# Fitting a nanobody to ribosome-binding factor A

How can one binder satisfy a surface that is oily in some places, charged in others, and lined with exposed backbone? This site on ribosome-binding factor A, from an Elusimicrobiota bacterium, poses that problem: its helices mix nonpolar and charged side chains, while a neighboring strand offers hydrogen bonds. All structures and binding effects here are computed predictions, not experimental findings.

Target sequence: MISRRLERVNELLLREIANFVLENQPPDTGLLTFTSVKTTDDLMSARVFYSVLGSDAEKTRAAEALNGMKYDLTRSMRRLESLRRIPVLEFVWDETPERAARINELIQRIHTEEPPPPAPRRRKRPEGQ

Starting nanobody: QVKLQESGGGLVQPGGSLRLSCASSVPLSSIYRLGWYRQAPGKQRELVAGIFSNGGTRYADSVKGRFTISRDDAKNTVFLQMNSLTTEDTAVYYCNAYIFRGRQGAQYWGQGTQVTVSS

The predicted pose of the binder on its target:
Amino acid sequence: MISRRLERVNELLLREIANFVLENQPPDTGLLTFTSVKTTDDLMSARVFYSVLGSDAEKTRAAEALNGMKYDLTRSMRRLESLRRIPVLEFVWDETPERAARINELIQRIHTEEPPPPAPRRRKRPEGQ
Amino acid sequence: QVKLQESGGGLVQPGGSLRLSCASSVPLSSIYRLGWYRQAPGKQRELVAGIFSNGGTRYADSVKGRFTISRDDAKNTVFLQMNSLTTEDTAVYYCNAYIFRGRQGAQYWGQGTQVTVSS
């Protein structure tokens, strides 16, 4: 359950973090993507979910770079926004894309193993197709 | 929601060049990062090049100096110029868009275009 205020804070944090990291990311850290931000209701902390497309070495360097940027990132956000407090950031590896794909495959199997719905009867699909 | 269509793949001899295109169904200004990835048979999909909304670029080490990513906002199209191709560049090449959706980042993929480098 997320209020409008909290939703806007999460959106702001995602954009500010991505932009700061883009400008300050060291080389050979792969292609970083921030997938979501979840801030606590009291705005004291925020989990910042990310993924890296790259080698294992690049993934390790990315995690180290993100943690090394926390202080400067927090200071940068303090200057730019009207937030009274900047949440303490925790960068969390996000495996959601792989897990979502696996869940969809399981859902597909369940539907396939049950009797199929009635075969599609000829009816005009007016989809303009 | 976002559709990406790659084109420009084909068969080319070693040392040759190709230019890939990726047409976007939305303005490139709404996309935070566009990228080219490739996947050879039996291998994992890997980064080739990326271009960000601020114009910044990133390249895999294996393609630096040979490949150039660029964008044309008026045509809603991203390009990958590939020079000095080798058989190791043979793969299906995919376009990817990374877009902010509220507090989430969403990725969209094209269907891919085959690049084959063989003598």

Numbering runs sequentially along each chain, without an antibody scheme. Every swap is in the binder, and each mutant is compared with the parent, the best design so far. At the start, the binder's CDR1 and CDR2 loops meet the target around A18, L22 and E23, while CDR3 follows the target strand from T33 to V37.

## Y32→F and R103→Y

Problem: Do Y32→F in CDR1 and R103→Y in CDR3 strengthen binding?

Solution: Yes, predicted binding strengthens, and this mutant becomes the parent. The binder resettles, with F32 giving up tyrosine's hydrogen bond to the backbone of target A18 but resting against both A18 and L22. Y103 keeps arginine's contact with target N10 and the backbone pairing with V37, loses a further bond to V37, and spreads onto I2, E7 and E11. Broader packing plausibly helps, though neither swap is tested alone.

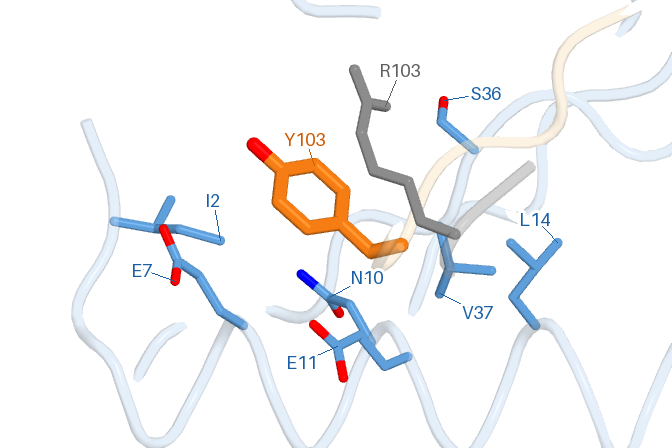
R103→Y near target I2, E7, N10, E11 and V37, with the old side chain gray, the new one orange and target residues blue. The close-ups each come from a single predicted structure, whose polar contacts are dashed; the text follows the consensus of the predictions, so the two can differ.

## L34→M

Problem: Is it true that L34→M in CDR1 would leave binding unaffected?

Solution: No, binding is predicted to rise, and M34 is carried forward. Neither side chain makes lasting contact with the target, but the binder repositions and its F52 gains contact with target L31. The effect seems indirect, perhaps through flexible methionine altering the packing beneath the loops.

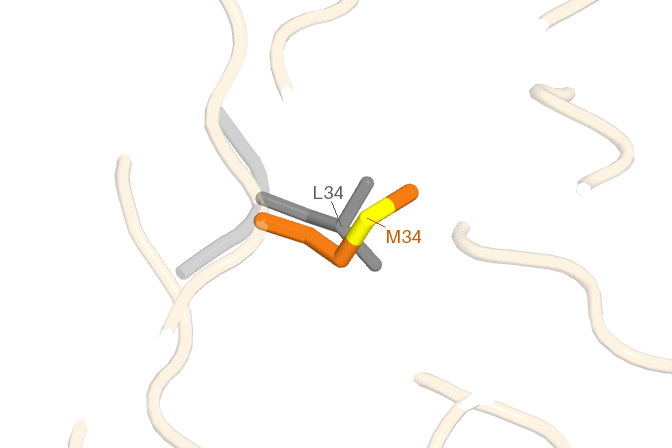
L34→M, with no target residue close enough to be drawn.

## R33→M and F100→W

Problem: With R33→M in CDR1 and F100→W in CDR3, would the binder lose grip?

Solution: Yes, its predicted grip loosens greatly, and the parent stays. In the parent, R33 lies against target L31 and hydrogen-bonds to T33 and the L32 backbone, while F100 covers target L14, R15 and A18. The mutant has no reliable placement, so its contacts cannot be read. Tryptophan may be too bulky, but the swaps cannot be separated.

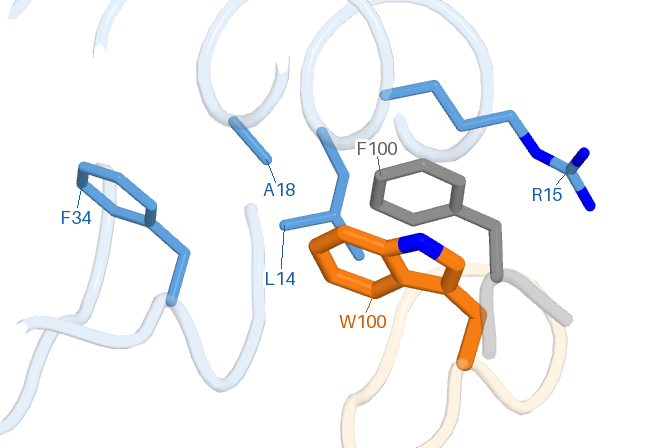
F100→W beside target L14, R15, A18 and F34.

## R33→Q and F52→R

Problem: Explain what R33→Q in CDR1 and F52→R in CDR2 do to binding.

Solution: They enhance predicted binding, giving a new parent. Q33 abandons arginine's contacts and only grazes target L22, so those contacts are dispensable here. R52 trades phenylalanine's packing against target L22 and L31 for a salt bridge with E23, a natural partner for its positive charge.

As the binder moves, its Y98 reaches target L22 and its G102 forms a backbone hydrogen bond to target R15, while binder L47 and R58 leave target L31. The gain may come from the salt bridge, the new seating or both.

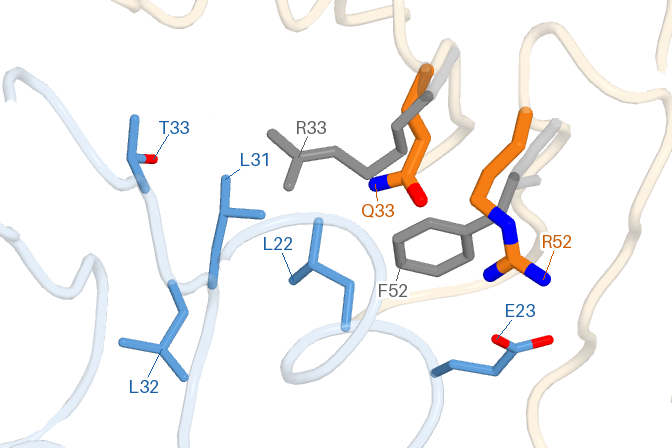
F52→R and R33→Q near target L22, E23, L31 and T33.

## G102→Y and Y103→W

Problem: Do G102→Y and Y103→W in CDR3 strengthen binding?

Solution: No, modelled binding gets much weaker, and both are dropped. Y102 loses glycine's bond to target R15 and merely brushes E11 and L14. W103 retains most of tyrosine's contacts but misses target I2. Glycine permits backbone shapes that larger residues resist, so the loop may be strained, although either swap could be responsible.

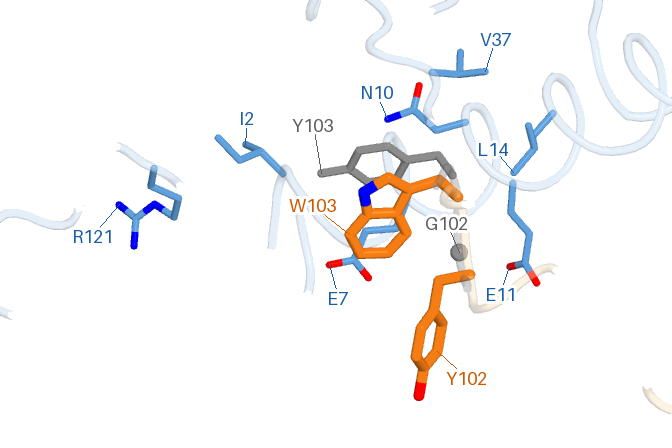
Y103→W and G102→Y near target I2, E7, N10, E11 and L14.

## G56→R and Q104→R

Problem: Is it true that G56→R in CDR2 and Q104→R in CDR3 would leave binding unaffected?

Solution: Yes, predicted binding is essentially unaffected, and the parent stays. R56 adds packing and a salt bridge at target E23, where glycine had no stable contact. R104, like glutamine, only skims target L14, T35 and S36. The backbone bond from binder G110 to target Q108 disappears. Since binder R52 already pairs with E23, another arginine may add little.

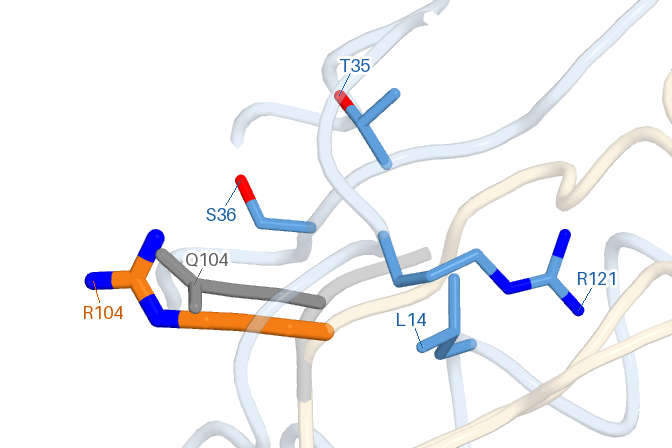
Q104→R near target L14, T35 and S36.

## Y108→P

Problem: If the CDR3 mutant Y108→P were made, would it lose grip?

Solution: Yes, its computed grip loosens sharply, and the swap is dropped. Neither residue holds the target directly. Yet the binder shifts: Y98 leaves target L22 while gaining against F34, G102 loses target R15, and Q107 leaves target L31. Proline restricts the backbone and lacks an amide hydrogen, so it probably distorts the base of the loop.

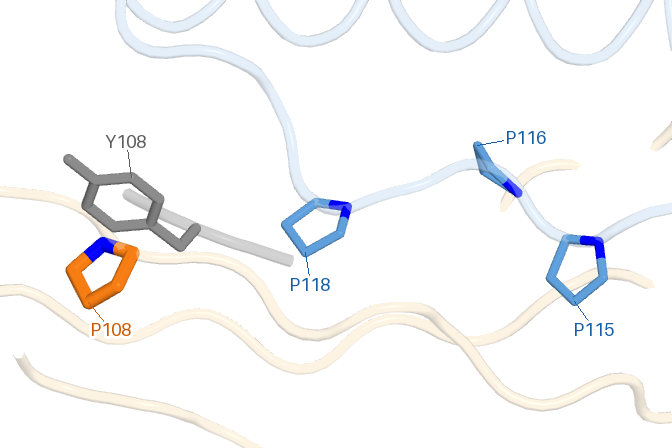
Y108→P near target P115, P116 and P118.

## Q107→F

Problem: Explain what Q107→F in CDR3 does to binding.

Solution: It severely impairs predicted binding, so Q107 stays. Glutamine lies against target L31 and T33 and hydrogen-bonds to T33. Phenylalanine cannot make that bond and sits against target T33 and T35 instead. Binder Y98 and G102 also lose target L22 and R15, respectively. This spot appears to suit a slender polar side chain.

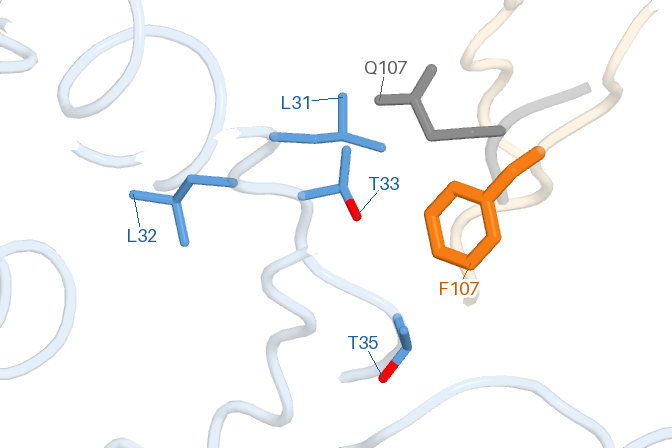
Q107→F beside target L31, T33 and T35.

## G56→R and A106→L

Problem: Do G56→R in CDR2 and A106→L in CDR3 strengthen binding?

Solution: No, predicted binding gets weaker, and the parent stands. R56 again bridges to target E23, but L106 loses alanine's light touch on target T33. Binder G102, Y103 and Q107 lose their links to target R15, V37 and L31, respectively. Because R56 also appears in a neutral mutant, suspicion falls on leucine disturbing CDR3, though it is never tested alone.

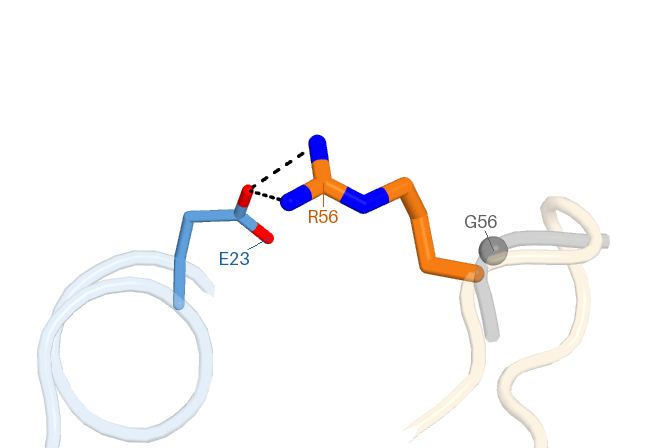
G56→R beside target E23.

## R101→I

Problem: Is it true that R101→I in CDR3 would leave binding unaffected?

Solution: No, binding is expected to drop, so R101 stays. Arginine has no persistent target contact, and isoleucine only grazes target I103. The binder moves and its G110 loses the bond to target Q108, but a neutral mutant loses that too. The contacts do not explain this decline.

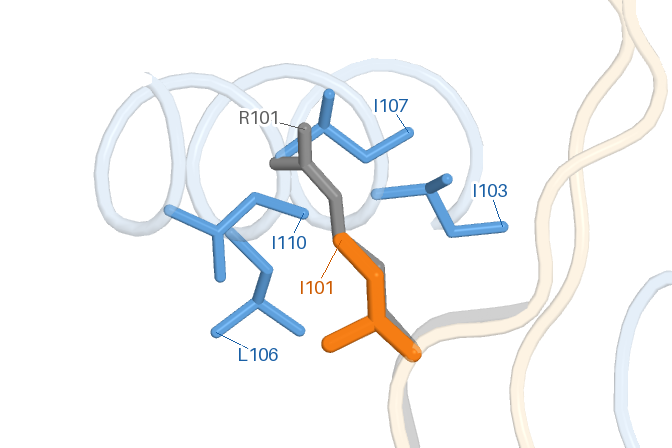
R101→I near target I103, L106, I107 and I110, with the old binder laid onto the new pose.

## F32→K and Y98→H

Problem: With F32→K in CDR1 and Y98→H in CDR3, would the binder lose grip?

Solution: Yes, its modelled grip loosens greatly, and neither is kept. In the parent, F32 covers target A18, N19 and L22, while Y98 meets target L22 and T33 and hydrogen-bonds to the F34 backbone. No dependable arrangement emerges for the mutant. Lysine puts charge on a largely nonpolar patch and histidine lacks tyrosine's reach, so either could hurt.

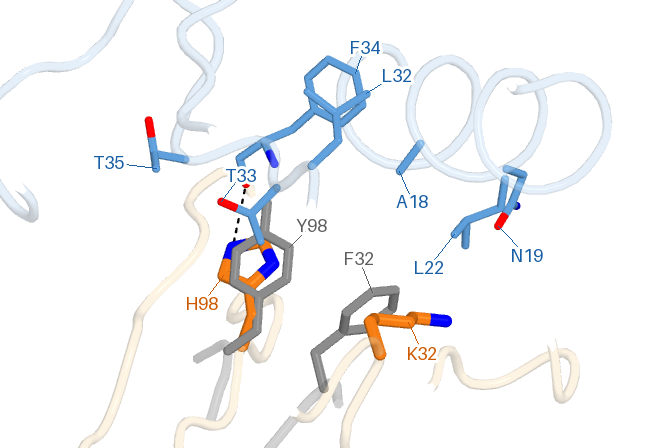
Y98→H and F32→K near target A18, N19, L22, T33 and F34.

## F100→H

Problem: Explain what F100→H in CDR3 does to binding.

Solution: It strongly impairs predicted binding, so F100 stays. Phenylalanine spans target L14, R15 and A18, whereas histidine retains only L14. Binder G102 and G110 also lose their bonds to target R15 and Q108. This lone swap suggests that a smaller, more polar ring cannot adequately cover the helix face.

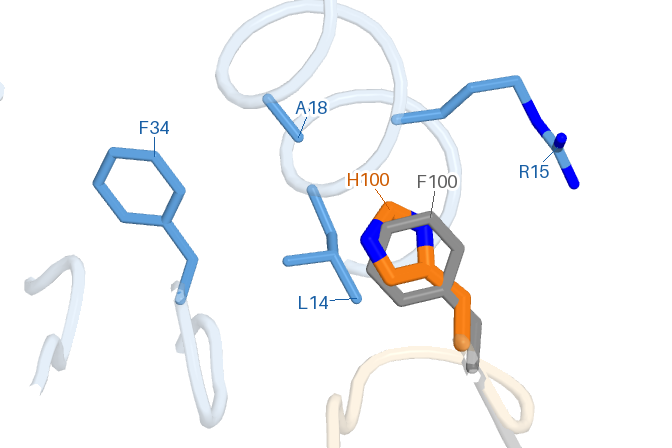
F100→H beside target L14, R15, A18 and F34.

## Y108→H

Problem: Does Y108→H in CDR3 strengthen binding?

Solution: No, predicted binding stays about the same, and the parent is retained. Neither ring engages the target steadily. The binder shifts, and its Y103 and G110 lose backbone bonds to target V37 and Q108 without evident cost. Tolerance of histidine supports the inference that proline's trouble here lies in the backbone.

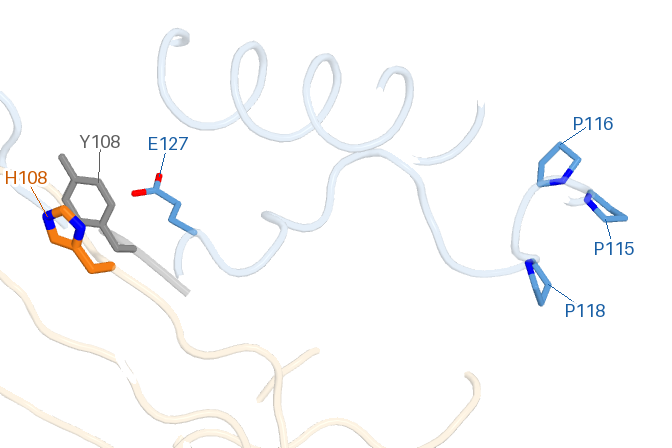
Y108→H near target P115, P116 and P118.

## Y103→T and Y108→G

Problem: Is it true that Y103→T and Y108→G in CDR3 would leave binding unaffected?

Solution: No, computed binding drops, and both are discarded. The short T103 keeps target E7 and E11 but loses I2, N10 and the backbone pairing with V37. G108, like tyrosine, has no regular target partner. Reduced coverage is a plausible cause, though glycine may also slacken the loop.

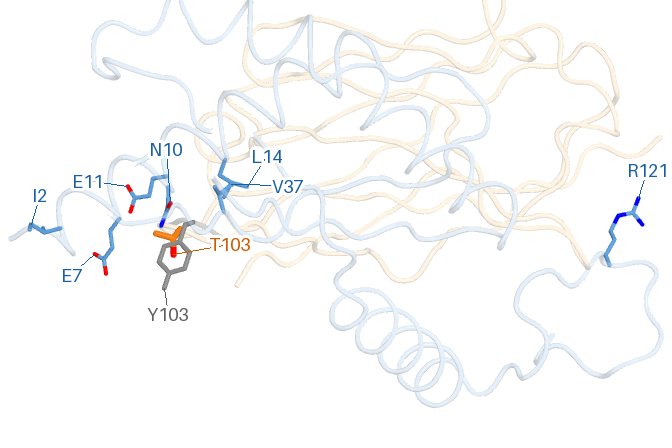
Y103→T near target I2, E7, N10, E11 and V37.

## R52→K and Y103→P

Problem: With R52→K in CDR2 and Y103→P in CDR3, would the binder lose grip?

Solution: Yes, its predicted grip loosens greatly, and the parent remains. K52 preserves the salt bridge to target E23 and adds a hydrogen bond to N19. P103 keeps target N10 and E11 but loses I2, E7 and the V37 pairing, and binder G102 loses target R15. Proline, unable to donate a backbone hydrogen bond, is the likelier cause, but is not isolated.

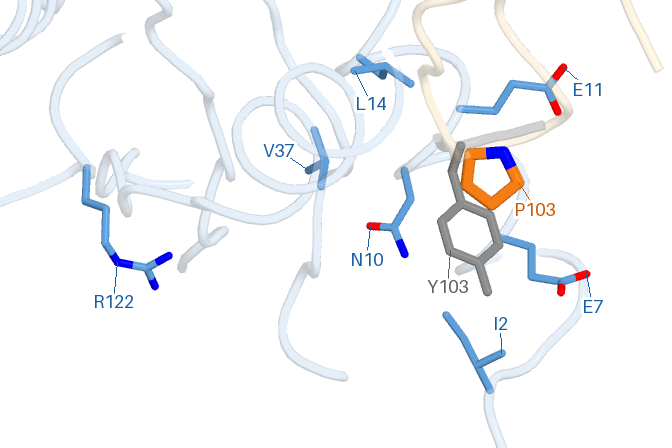
Y103→P near target I2, E7, N10, E11 and V37.

## Q104→F

Problem: Explain what Q104→F in CDR3 does to binding.

Solution: It badly impairs modelled binding, so Q104 stays. Glutamine lightly touches target L14, T35 and S36. Phenylalanine settles against S36, but the binder shifts and its G102 and G110 lose target R15 and Q108. Since arginine is tolerated here in a paired swap, the position may need a flexible polar side chain.

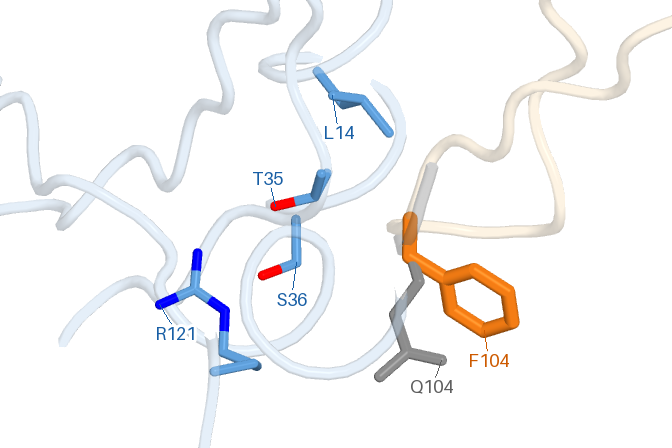
Q104→F near target L14, T35 and S36.

## F32→L and F100→E

Problem: Do F32→L in CDR1 and F100→E in CDR3 strengthen binding?

Solution: No, predicted binding gets far weaker, and both are dropped. The parent's rings cover the target helix at L14, R15, A18, N19 and L22, while the mutant cannot be placed with confidence. Leucine offers less surface, and burying glutamate is costly. That fits the histidine result at binder position 100, though the blame cannot be divided.

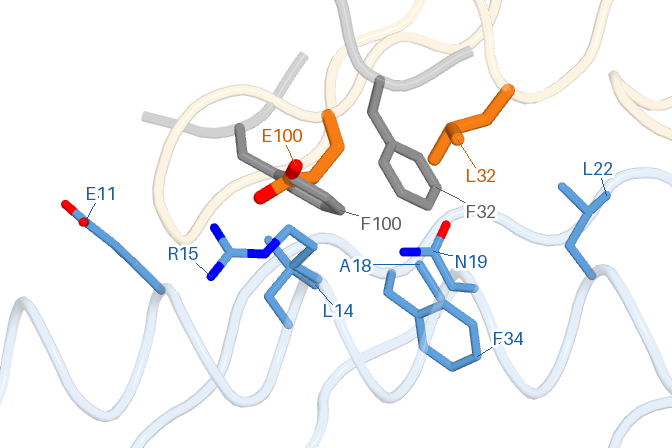
F100→E and F32→L near target L14, R15, A18, N19 and L22.

## What this target wants from a binder

The best design carries Y32→F, R33→Q, L34→M, F52→R and R103→Y. It is predicted to bind far better than the start, with a confidently modelled interface.

Final nanobody: QVKLQESGGGLVQPGGSLRLSCASSVPLSSIFQMGWYRQAPGKQRELVAGIRSNGGTRYADSVKGRFTISRDDAKNTVFLQMNSLTTEDTAVYYCNAYIFRGYQGAQYWGQGTQVTVSS

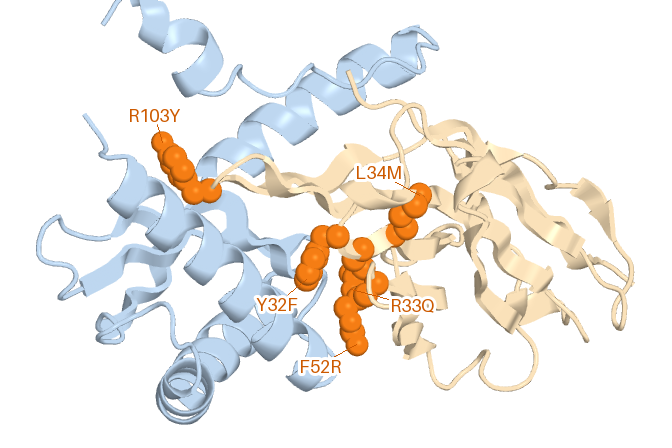
The final complex, with the target pale blue, the binder pale orange and side chains that differ from the start as orange spheres.

The predictions favor aromatic cover along the target's helical face: binder F32 over A18, N19 and L22, F100 over L14, R15 and A18, and Y103 over I2, E7, N10 and E11. They also favor a positive partner for target E23, supplied by binder R52, and methionine at binder position 34, which seems to act indirectly.

Along the target strand, the favored design uses Y98 and the polar Q107 at T33 and F34, and the backbones of G105 and Y103 at T35 and V37. Framework residues Y37 and W109 cover target L31. Binder G102 bonds to target R15, and every mutant seen to lose that bond has weaker predicted binding.

The predictions argue against a polar residue at binder position 100, phenylalanine at 104 or 107, isoleucine at 101 and proline at 108. Paired swaps also caution against enlarging G102 or A106 and shrinking Y103. Above all, they favor preserving the fit of CDR3, since a new local contact can cost several elsewhere.